Nanobody designs against a Cetobacterium nucleotidyltransferase domain-containing protein

Target sequence: MLTREELLKSLKDNKEKLEMLGAFKIGIFGSYAKGTATEDSDIDILLELNPEGDIYGNYCNVKYFLEELYNKKVDLLTTSHFRRNYKTELAKKHNEIIQKKIMASVIYI

Starting nanobody, the first template (numbered sequentially, like the target): QVQLQESGGGLVQPGGSLRLSCAASGLTIELYTMGWFRQAPGKEREFVAMIRGPLGRTDYADSVKGRFTISRDNGKNTVYLQMDSLKPEDTAVYYCAASRYFYRGGLPPGNVDSWGQGTQVTVSS

Computed backbone of the complex, before any changes:
């Protein structure tokens, strides 16, 4: 049973490996960050990737590394998601609401 | 430029052992999926073993589980295949392989980015 404190400590302990895989900044959000996670909860990670090199490959490898490390599904959201150009006011507002919810709970390591 | 150089092949009796080495340059093996494939005469190249990522997790073909061990020395940027309890059916050219992405259960040959030149392993009495 993985707790918020165990998850944060583990991410810190693996920070150097994550940086080797291209991670620039890492945080948790969602149920683990709020302390409401259950055994069935996915791990929600906010990730800032090094813009140099193979961003897609690095995204895939970081997701895979974390899923292997925790034996749980990891939902990996990149910060570039918040910078998308949305074509409608409704889509733009929806993105802003989502970004606010995530940033309200995020805990960086 | 990526280069993979295999060594350590040879002739060995059934039940014997060999250790293959793959020295890599132009990539950091810890950040890749590194693997071994083999090709017997008249057959398609088949997956043998792989080691991937900073955690060094491994996977093996069913035919070699319990007999072969993949390992690496990140400081020498070298991957190894320890082959024990060798059988005549293990006779093949063994190839070192590298892929940019991580995989589970095996490395599809179409996803290999770089191959070595191969080293012959012959198991014969």
């Amino acid at each position: 049973m993985l707790t918020r404190e165990e998850l944060l400590k583990s991410l810190k302990d693996n920070k150097e490996k994550l940086e080797m895989l291209g991670a620039f900044k890492i945080g948790i959000f969602g149920s683990y960050a709020k302390g409401t996670a259950t055994e069935d909860s996915d791990i929600d990670i906010l990730l800032e990737l090094n813009p140099e090199g193979d961003i897609y490959g690095n995204y895939c490898n970081v997701k895979y590394f974390l899923e292997e490390l925790y034996n749980k599904k990891v939902d990996l959201l990149t910060t570039s998601h918040f910078r998308r150009n949305y074509k409608t006011e409704l889509a733009k507002k929806h993105n802003e609401i989502i970004q606010k919810k995530i940033m309200a709970s995020v805990i960086y390591i | 430029q990526v280069q993979l150089q295999e060594s350590g092949g040879g002739l060995v009796q059934p039940g014997g052992s060999l250790r293959l080495s793959c020295a890599a340059s132009g990539l950091t093996i810890e950040l890749y999926t590194m693997g071994w494939f083999r090709q017997a005469p008249g057959k398609e190249r088949e997956f043998v073993a792989m080691i991937r990522g900073p955690l060094g997790r491994t996977d093996y073909a069913d035919s070699v589980k319990g007999r072969f061990t993949i390992s690496r020395d990140n400081g020498k940027n070298t991957v190894y295949l320890q082959m024990d309890s060798l059988k005549p059916e293990d006779t093949a050219v063994y190839y070192c392989a590298a892929s940019r992405y991580f995989y589970r259960g095996g490395l599809p040959p179409g996803n290999v980015d770089s191959w070595g030149q191969g080293t012959q392993v012959t198991v014969s009495s």

All structures and binding outcomes here are computational predictions, not measurements.

1. Pro54 to Ile and Arg104 to Val. The binder's Pro54, in CDR2, rests against Lys17, Leu21 and Phe65 of the target's helices, while Arg104, in CDR3, lies on target Tyr64. The design ranks far lower than the template. It has no reliable binding pose, and the loss cannot be assigned to either change.

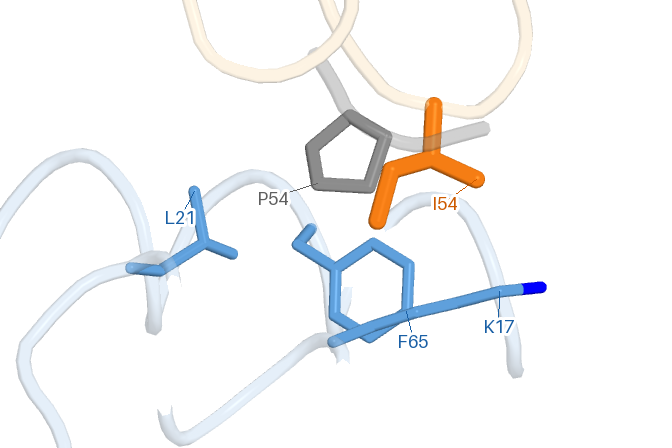
Pro54 to Ile near target Lys17, Leu21 and Phe65, with the old side chain gray, the new one orange and target residues blue. These views use one predicted model apiece and draw its polar contacts as dashes; the text goes by what most predictions agree on, which may be fewer bonds.

2. Phe102 to Asn. This CDR3 ring contacts target Leu21, Asn61 and Tyr64, and its backbone hydrogen-bonds to Asn61. Predicted affinity is lower. The placement of the binder becomes uncertain, probably because a small polar amide covers the leucine and tyrosine surfaces poorly.

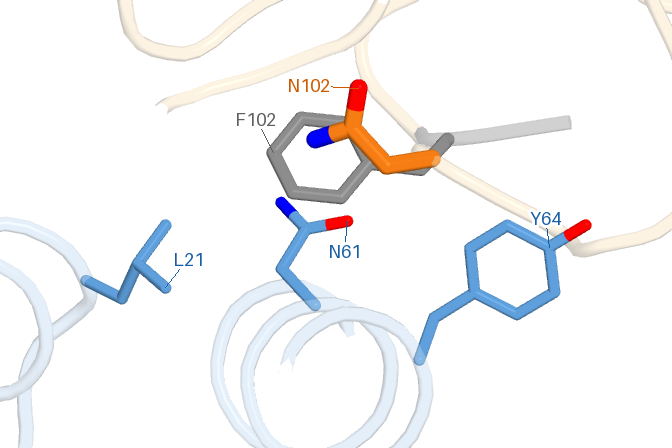
Phe102 to Asn, with target Leu21, Asn61 and Tyr64.

3. Arg57 to Lys and Phe102 to Ile. In CDR2, Arg57 leans on target Glu68 and hydrogen-bonds to its backbone; Phe102 sits against target Leu21, Asn61 and Tyr64. Together the changes are predicted to be neutral, and the template stays. Lys57 forms a salt bridge with Glu68, and Ile102 preserves the ring's contacts and the backbone bond. Binder Tyr103 gains packing on target Cys60 and Tyr64, while binder Leu55 loses target Leu69. Position 102 seems to need hydrophobic character more than an aromatic ring.

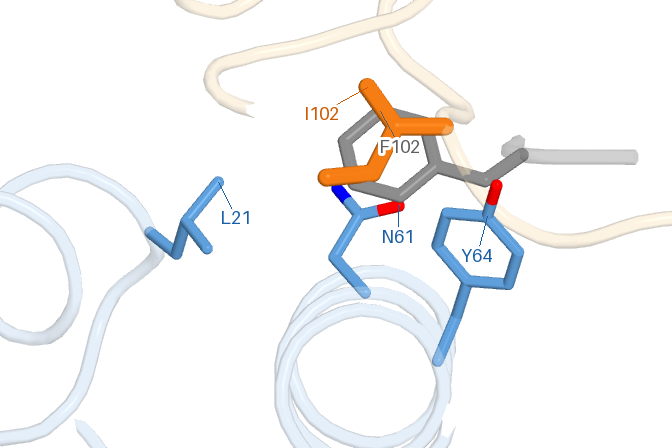
Phe102 to Ile, with target Leu21, Asn61 and Tyr64.

4. Phe102 to Lys. The template's phenylalanine again starts out against target Leu21, Asn61 and Tyr64. This change is predicted to destabilize the complex severely. No dependable pose emerges. Lysine has a long aliphatic stem, but its charged tip is probably costly to shield from water at this largely nonpolar site.

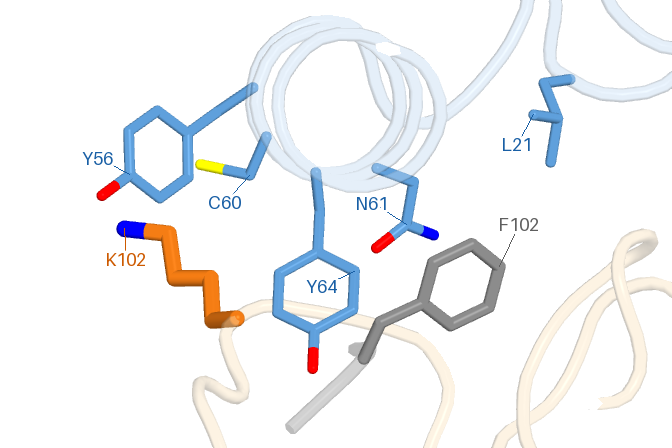
Phe102 to Lys, laid onto the template's pose, with target Leu21, Tyr56, Cys60, Asn61 and Tyr64.

5. Arg52 to Asn, Tyr101 to Phe and Arg104 to Glu. Arg52, in CDR2, packs against and hydrogen-bonds to target Tyr64 and forms a salt bridge with Glu68. Tyr101, in CDR3, covers target Gly57, and Arg104 touches Tyr64. The combination is expected to reduce affinity. Its geometry is unresolved. Removing positive charges and adding a negative one near Glu68 may be unfavorable, though no change is tested separately.

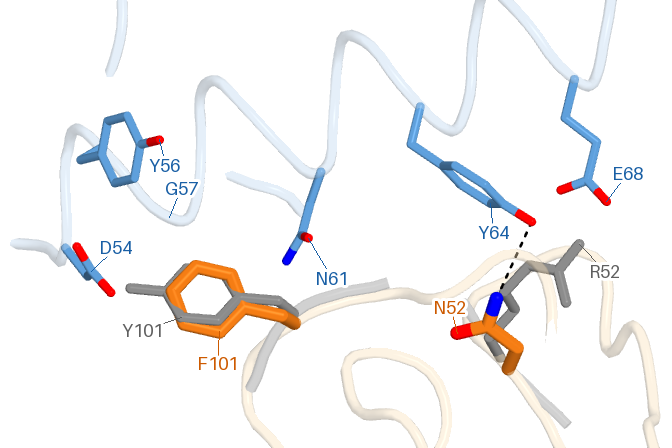
Tyr101 to Phe and Arg52 to Asn, with target Asp54, Tyr56, Gly57, Asn61, Tyr64 and Glu68.

6. Phe102 to Pro and Arg104 to Ala. Both original side chains meet target Tyr64, and Phe102 also reaches Leu21 and makes the backbone bond to Asn61. The pair is predicted to be strongly deleterious. The binder has no well-defined placement. Proline restricts the loop and lacks an amide hydrogen, while alanine offers little packing surface, so either could contribute.

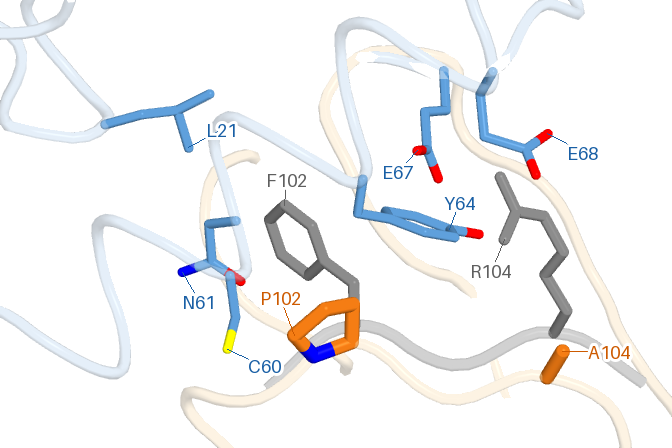
Phe102 to Pro and Arg104 to Ala, with target Leu21, Cys60, Asn61, Tyr64, Glu67 and Glu68.

7. Arg104 to Tyr. The arginine lies against the ring of target Tyr64. The design ranks lower. Tyr104 packs on the same ring, so the contacts do not explain the drop. One possibility is that positive charge helps near the target's Glu67 and Glu68.

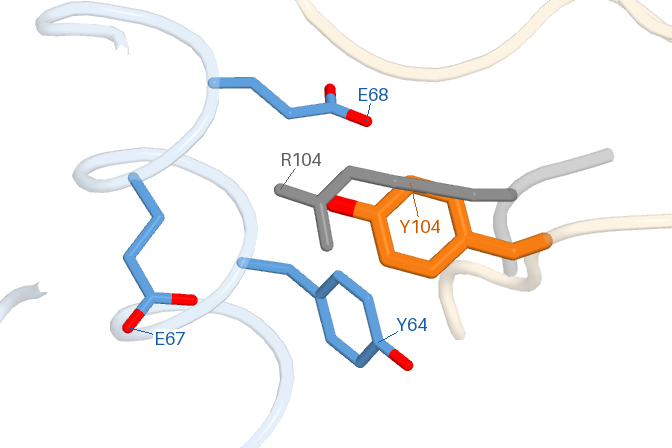
Arg104 to Tyr, with target Tyr64, Glu67 and Glu68.

8. Pro54 to Leu and Arg57 to Lys. The proline contacts target Lys17, Leu21 and Phe65, and the arginine engages target Glu68. Predicted affinity is much lower. The model gives no trustworthy arrangement. Because Lys57 was tolerated in design 3, albeit with a different partner change, suspicion falls on Leu54, which may lose the loop shape that proline imposes.

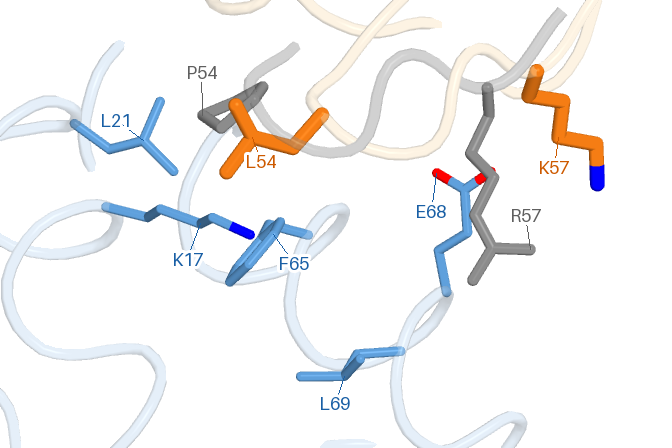
Pro54 to Leu and Arg57 to Lys, with target Lys17, Leu21, Phe65, Glu68 and Leu69.

9. Arg52 to Tyr and Pro54 to Trp. Arg52 links target Tyr64 and Glu68, while Pro54 nestles against target Lys17, Leu21 and Phe65. These changes are predicted to destabilize the complex. The pose is uncertain. Tyrosine cannot replace the salt bridge, and tryptophan may be too bulky for the space that proline occupies.

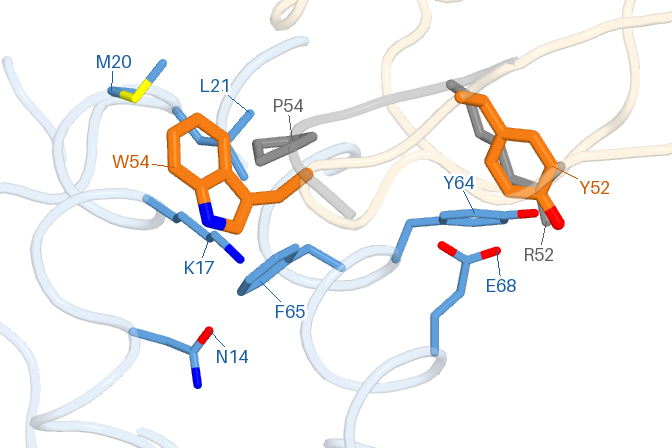
Pro54 to Trp and Arg52 to Tyr, laid onto the template's pose, with target Asn14, Lys17, Met20, Leu21, Tyr64, Phe65 and Glu68.

10. Pro54 to Glu, Phe102 to Trp and Tyr103 to His. Pro54 and Phe102 share target Leu21, with the former also on Lys17 and Phe65 and the latter on Asn61 and Tyr64. Tyr103 only grazes Tyr64. The design ranks far lower. No credible interface is modelled. A carboxylate on a hydrophobic patch and an oversized ring are both plausible causes.

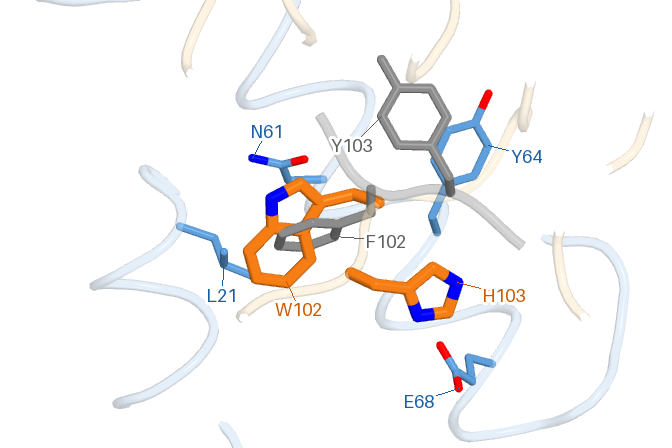
Phe102 to Trp and Tyr103 to His, with target Leu21, Asn61, Tyr64 and Glu68.

11. Tyr101 to Asp. The tyrosine lies over target Gly57, where the lack of a side chain exposes the helix backbone. The change is expected to reduce affinity sharply. The binder no longer settles into a clear pose. Aspartate probably gives up broad surface coverage while bringing negative charge close to target Asp54.

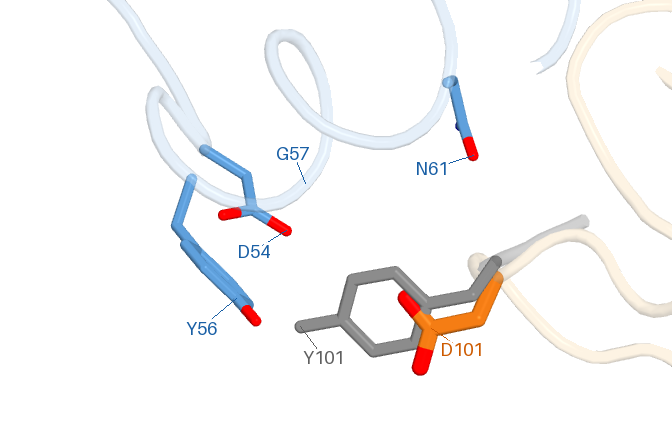
Tyr101 to Asp, laid onto the template's pose, with target Asp54, Tyr56, Gly57 and Asn61.

12. Leu55 to Arg and Arg100 to Thr. Leu55, in CDR2, touches target Phe65, Glu68 and Leu69. Arg100, in CDR3, makes a salt bridge with target Asp54, a hydrogen bond to Asn58 and a backbone bond to Asn61. The pair is predicted to be deleterious. The binder shifts, and Arg55 only brushes Glu68 and Leu69. In CDR1, Glu30 pairs with target Lys17, and Leu31 takes up Lys17 and Leu21 as Pro54 leaves them. Thr100 retains only the backbone bond, so the lost side-chain interactions may account for the decline.

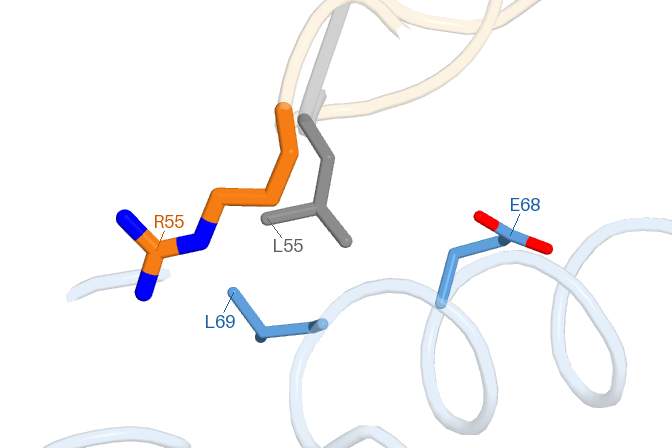
Leu55 to Arg, with the old binder laid onto the new pose, beside target Glu68 and Leu69.

13. Pro54 to Gln, Tyr101 to Phe and Tyr103 to Pro. In the template these residues respectively contact target Lys17, Leu21 and Phe65, cover Gly57, and skim Tyr64. Predicted affinity is far lower. No binding mode is well supported. Removing a proline from CDR2 and adding one to CDR3 could distort both loops, but the effects cannot be separated.

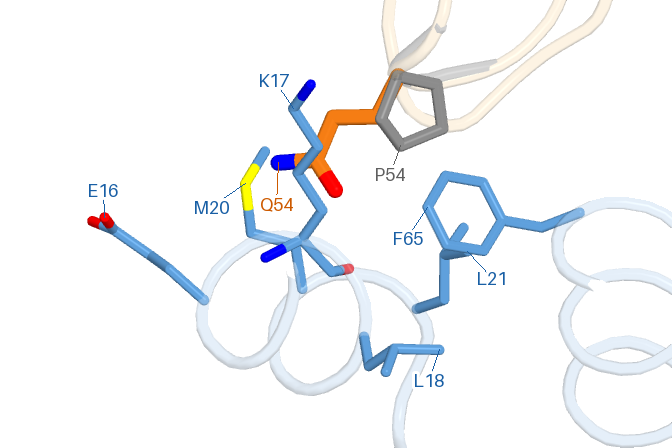
Pro54 to Gln, laid onto the template's pose, with target Glu16, Lys17, Leu18, Met20, Leu21 and Phe65.

14. Leu55 to Arg. The leucine rests on target Phe65, Glu68 and Leu69. This change is predicted to stabilize the complex, and the design becomes the template. Arg55 hydrogen-bonds to the backbone of Glu68 and packs against Glu68 and Asn71; a long, positive side chain seems suited to this acidic helix end. The pose shifts, bringing binder Glu30 into a salt bridge with target Lys17 and binder Leu31 against the same lysine, while Pro54 leaves Lys17 and Leu21. Design 12 differs only by Arg100 to Thr, which identifies that change as its liability.

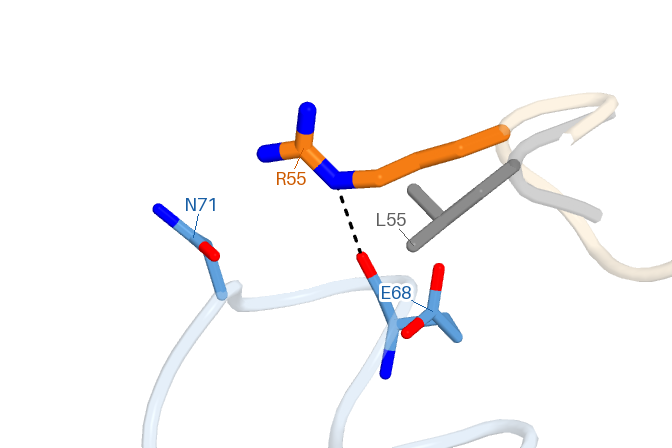
Leu55 to Arg, with the old binder laid onto the new pose, beside target Glu68 and Asn71.

15. Glu30 to Asp, Leu31 to Lys and Tyr103 to Leu. Glu30 now pairs with target Lys17, Leu31 contacts target Lys17, Met20, Leu21 and Phe65, and Tyr103 lies on target Cys60 and Asn61. The set is predicted to be highly deleterious. The pose becomes unreliable. Lys31 would put charge on a hydrophobic patch beside another lysine, although the shorter Asp30 or the loss of the Tyr103 ring could also matter.

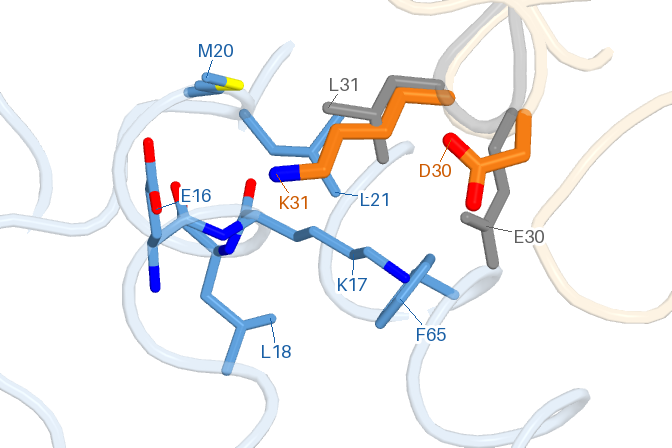
Leu31 to Lys and Glu30 to Asp, laid onto the template's pose, with target Glu16, Lys17, Leu18, Met20, Leu21 and Phe65.

16. Tyr101 to Trp and Phe102 to Leu. In the current template, Tyr101 hydrogen-bonds to target Asp54. Phe102 touches target Leu21, Asn61, Tyr64 and Phe65, with its backbone bonded to Asn61. The pair is expected to enhance affinity, and both changes are carried forward. Trp101 packs against Asp54 and Gly57. Leu102 keeps Asn61, Tyr64 and the backbone bond but loses Leu21 and Phe65. The broader ring or the more compact hydrophobe may fit better; neither can be credited alone.

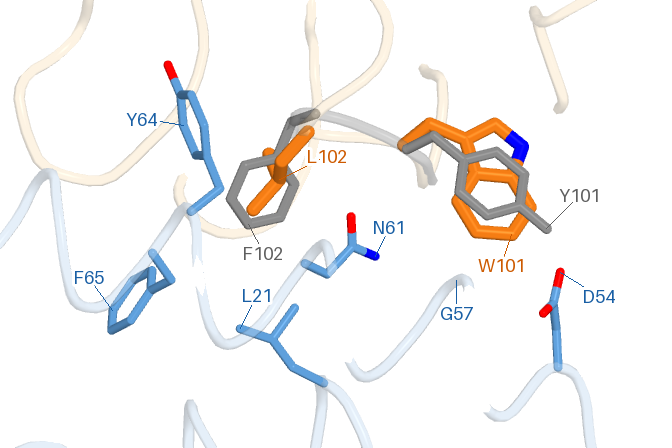
Phe102 to Leu and Tyr101 to Trp, with target Leu21, Asp54, Gly57, Asn61, Tyr64 and Phe65.

17. Leu31 to Val, Trp101 to Tyr and Gly105 to Asp. Leu31 sits against target Lys17, Met20, Leu21 and Phe65, Trp101 covers target Asp54 and Gly57, and Gly105, in CDR3, has no consistent target contact. The design ranks higher and becomes the template. Val31 keeps the leucine's partners, Tyr101 only lightly touches Asp54 and Asn61, and Asp105 makes no lasting contact. Binder Thr28 gains target Met20, and Leu102 reaches Phe65. The smaller valine may let the loops seat more closely, but the source of the gain is unresolved.

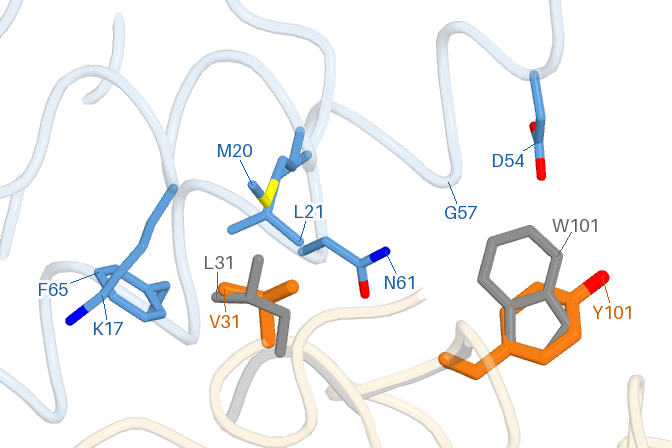
Leu31 to Val and Trp101 to Tyr, with target Lys17, Met20, Leu21, Asp54, Gly57, Asn61 and Phe65.

Design 17 is the best overall, with a confidently modelled interface and much higher predicted affinity than the start. It carries Leu31 to Val, Leu55 to Arg, Phe102 to Leu and Gly105 to Asp, with Tyr101 restored.

Final sequence: QVQLQESGGGLVQPGGSLRLSCAASGLTIEVYTMGWFRQAPGKEREFVAMIRGPRGRTDYADSVKGRFTISRDNGKNTVYLQMDSLKPEDTAVYYCAASRYLYRDGLPPGNVDSWGQGTQVTVSS

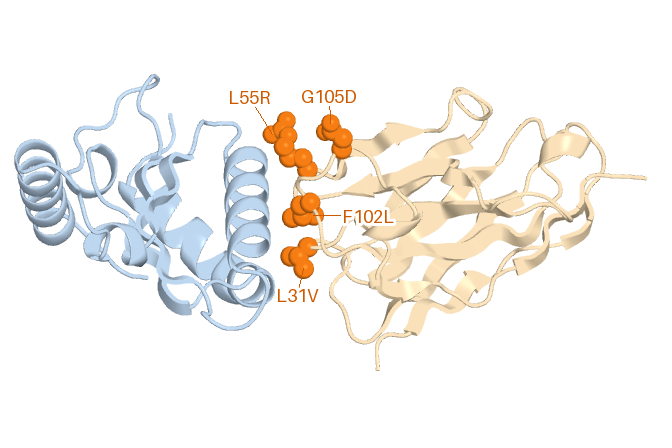
The final complex, with the target pale blue, the binder pale orange and side chains that differ from the start as orange spheres.

The predictions favor a binder that covers the target's hydrophobic helical patch and meets its rim with complementary charges. Moderately sized hydrophobes suit the center: Val31 on target Met20, Leu21 and Phe65, and Leu102 on target Leu21, Tyr64 and Phe65, with its backbone bonded to Asn61. Binder Pro54 ends up against target Phe65, Glu68 and Leu69, and every design replacing it ranks lower, though each includes other changes. Binder Arg52 covers target Tyr64, and Tyr103 covers Gly57, Cys60 and Asn61.

At the rim, the predictions favor arginine at binder positions 55 and 57 for target Glu68, with lysine apparently tolerated at 57, arginine at 100 for target Asp54, and glutamate at 30 for target Lys17. Position 101 accepts tyrosine or tryptophan. The predictions argue against asparagine or lysine at 102, aspartate at 101, threonine at 100 and tyrosine at 104 and, less directly, against charge at 31 or the loss of Pro54.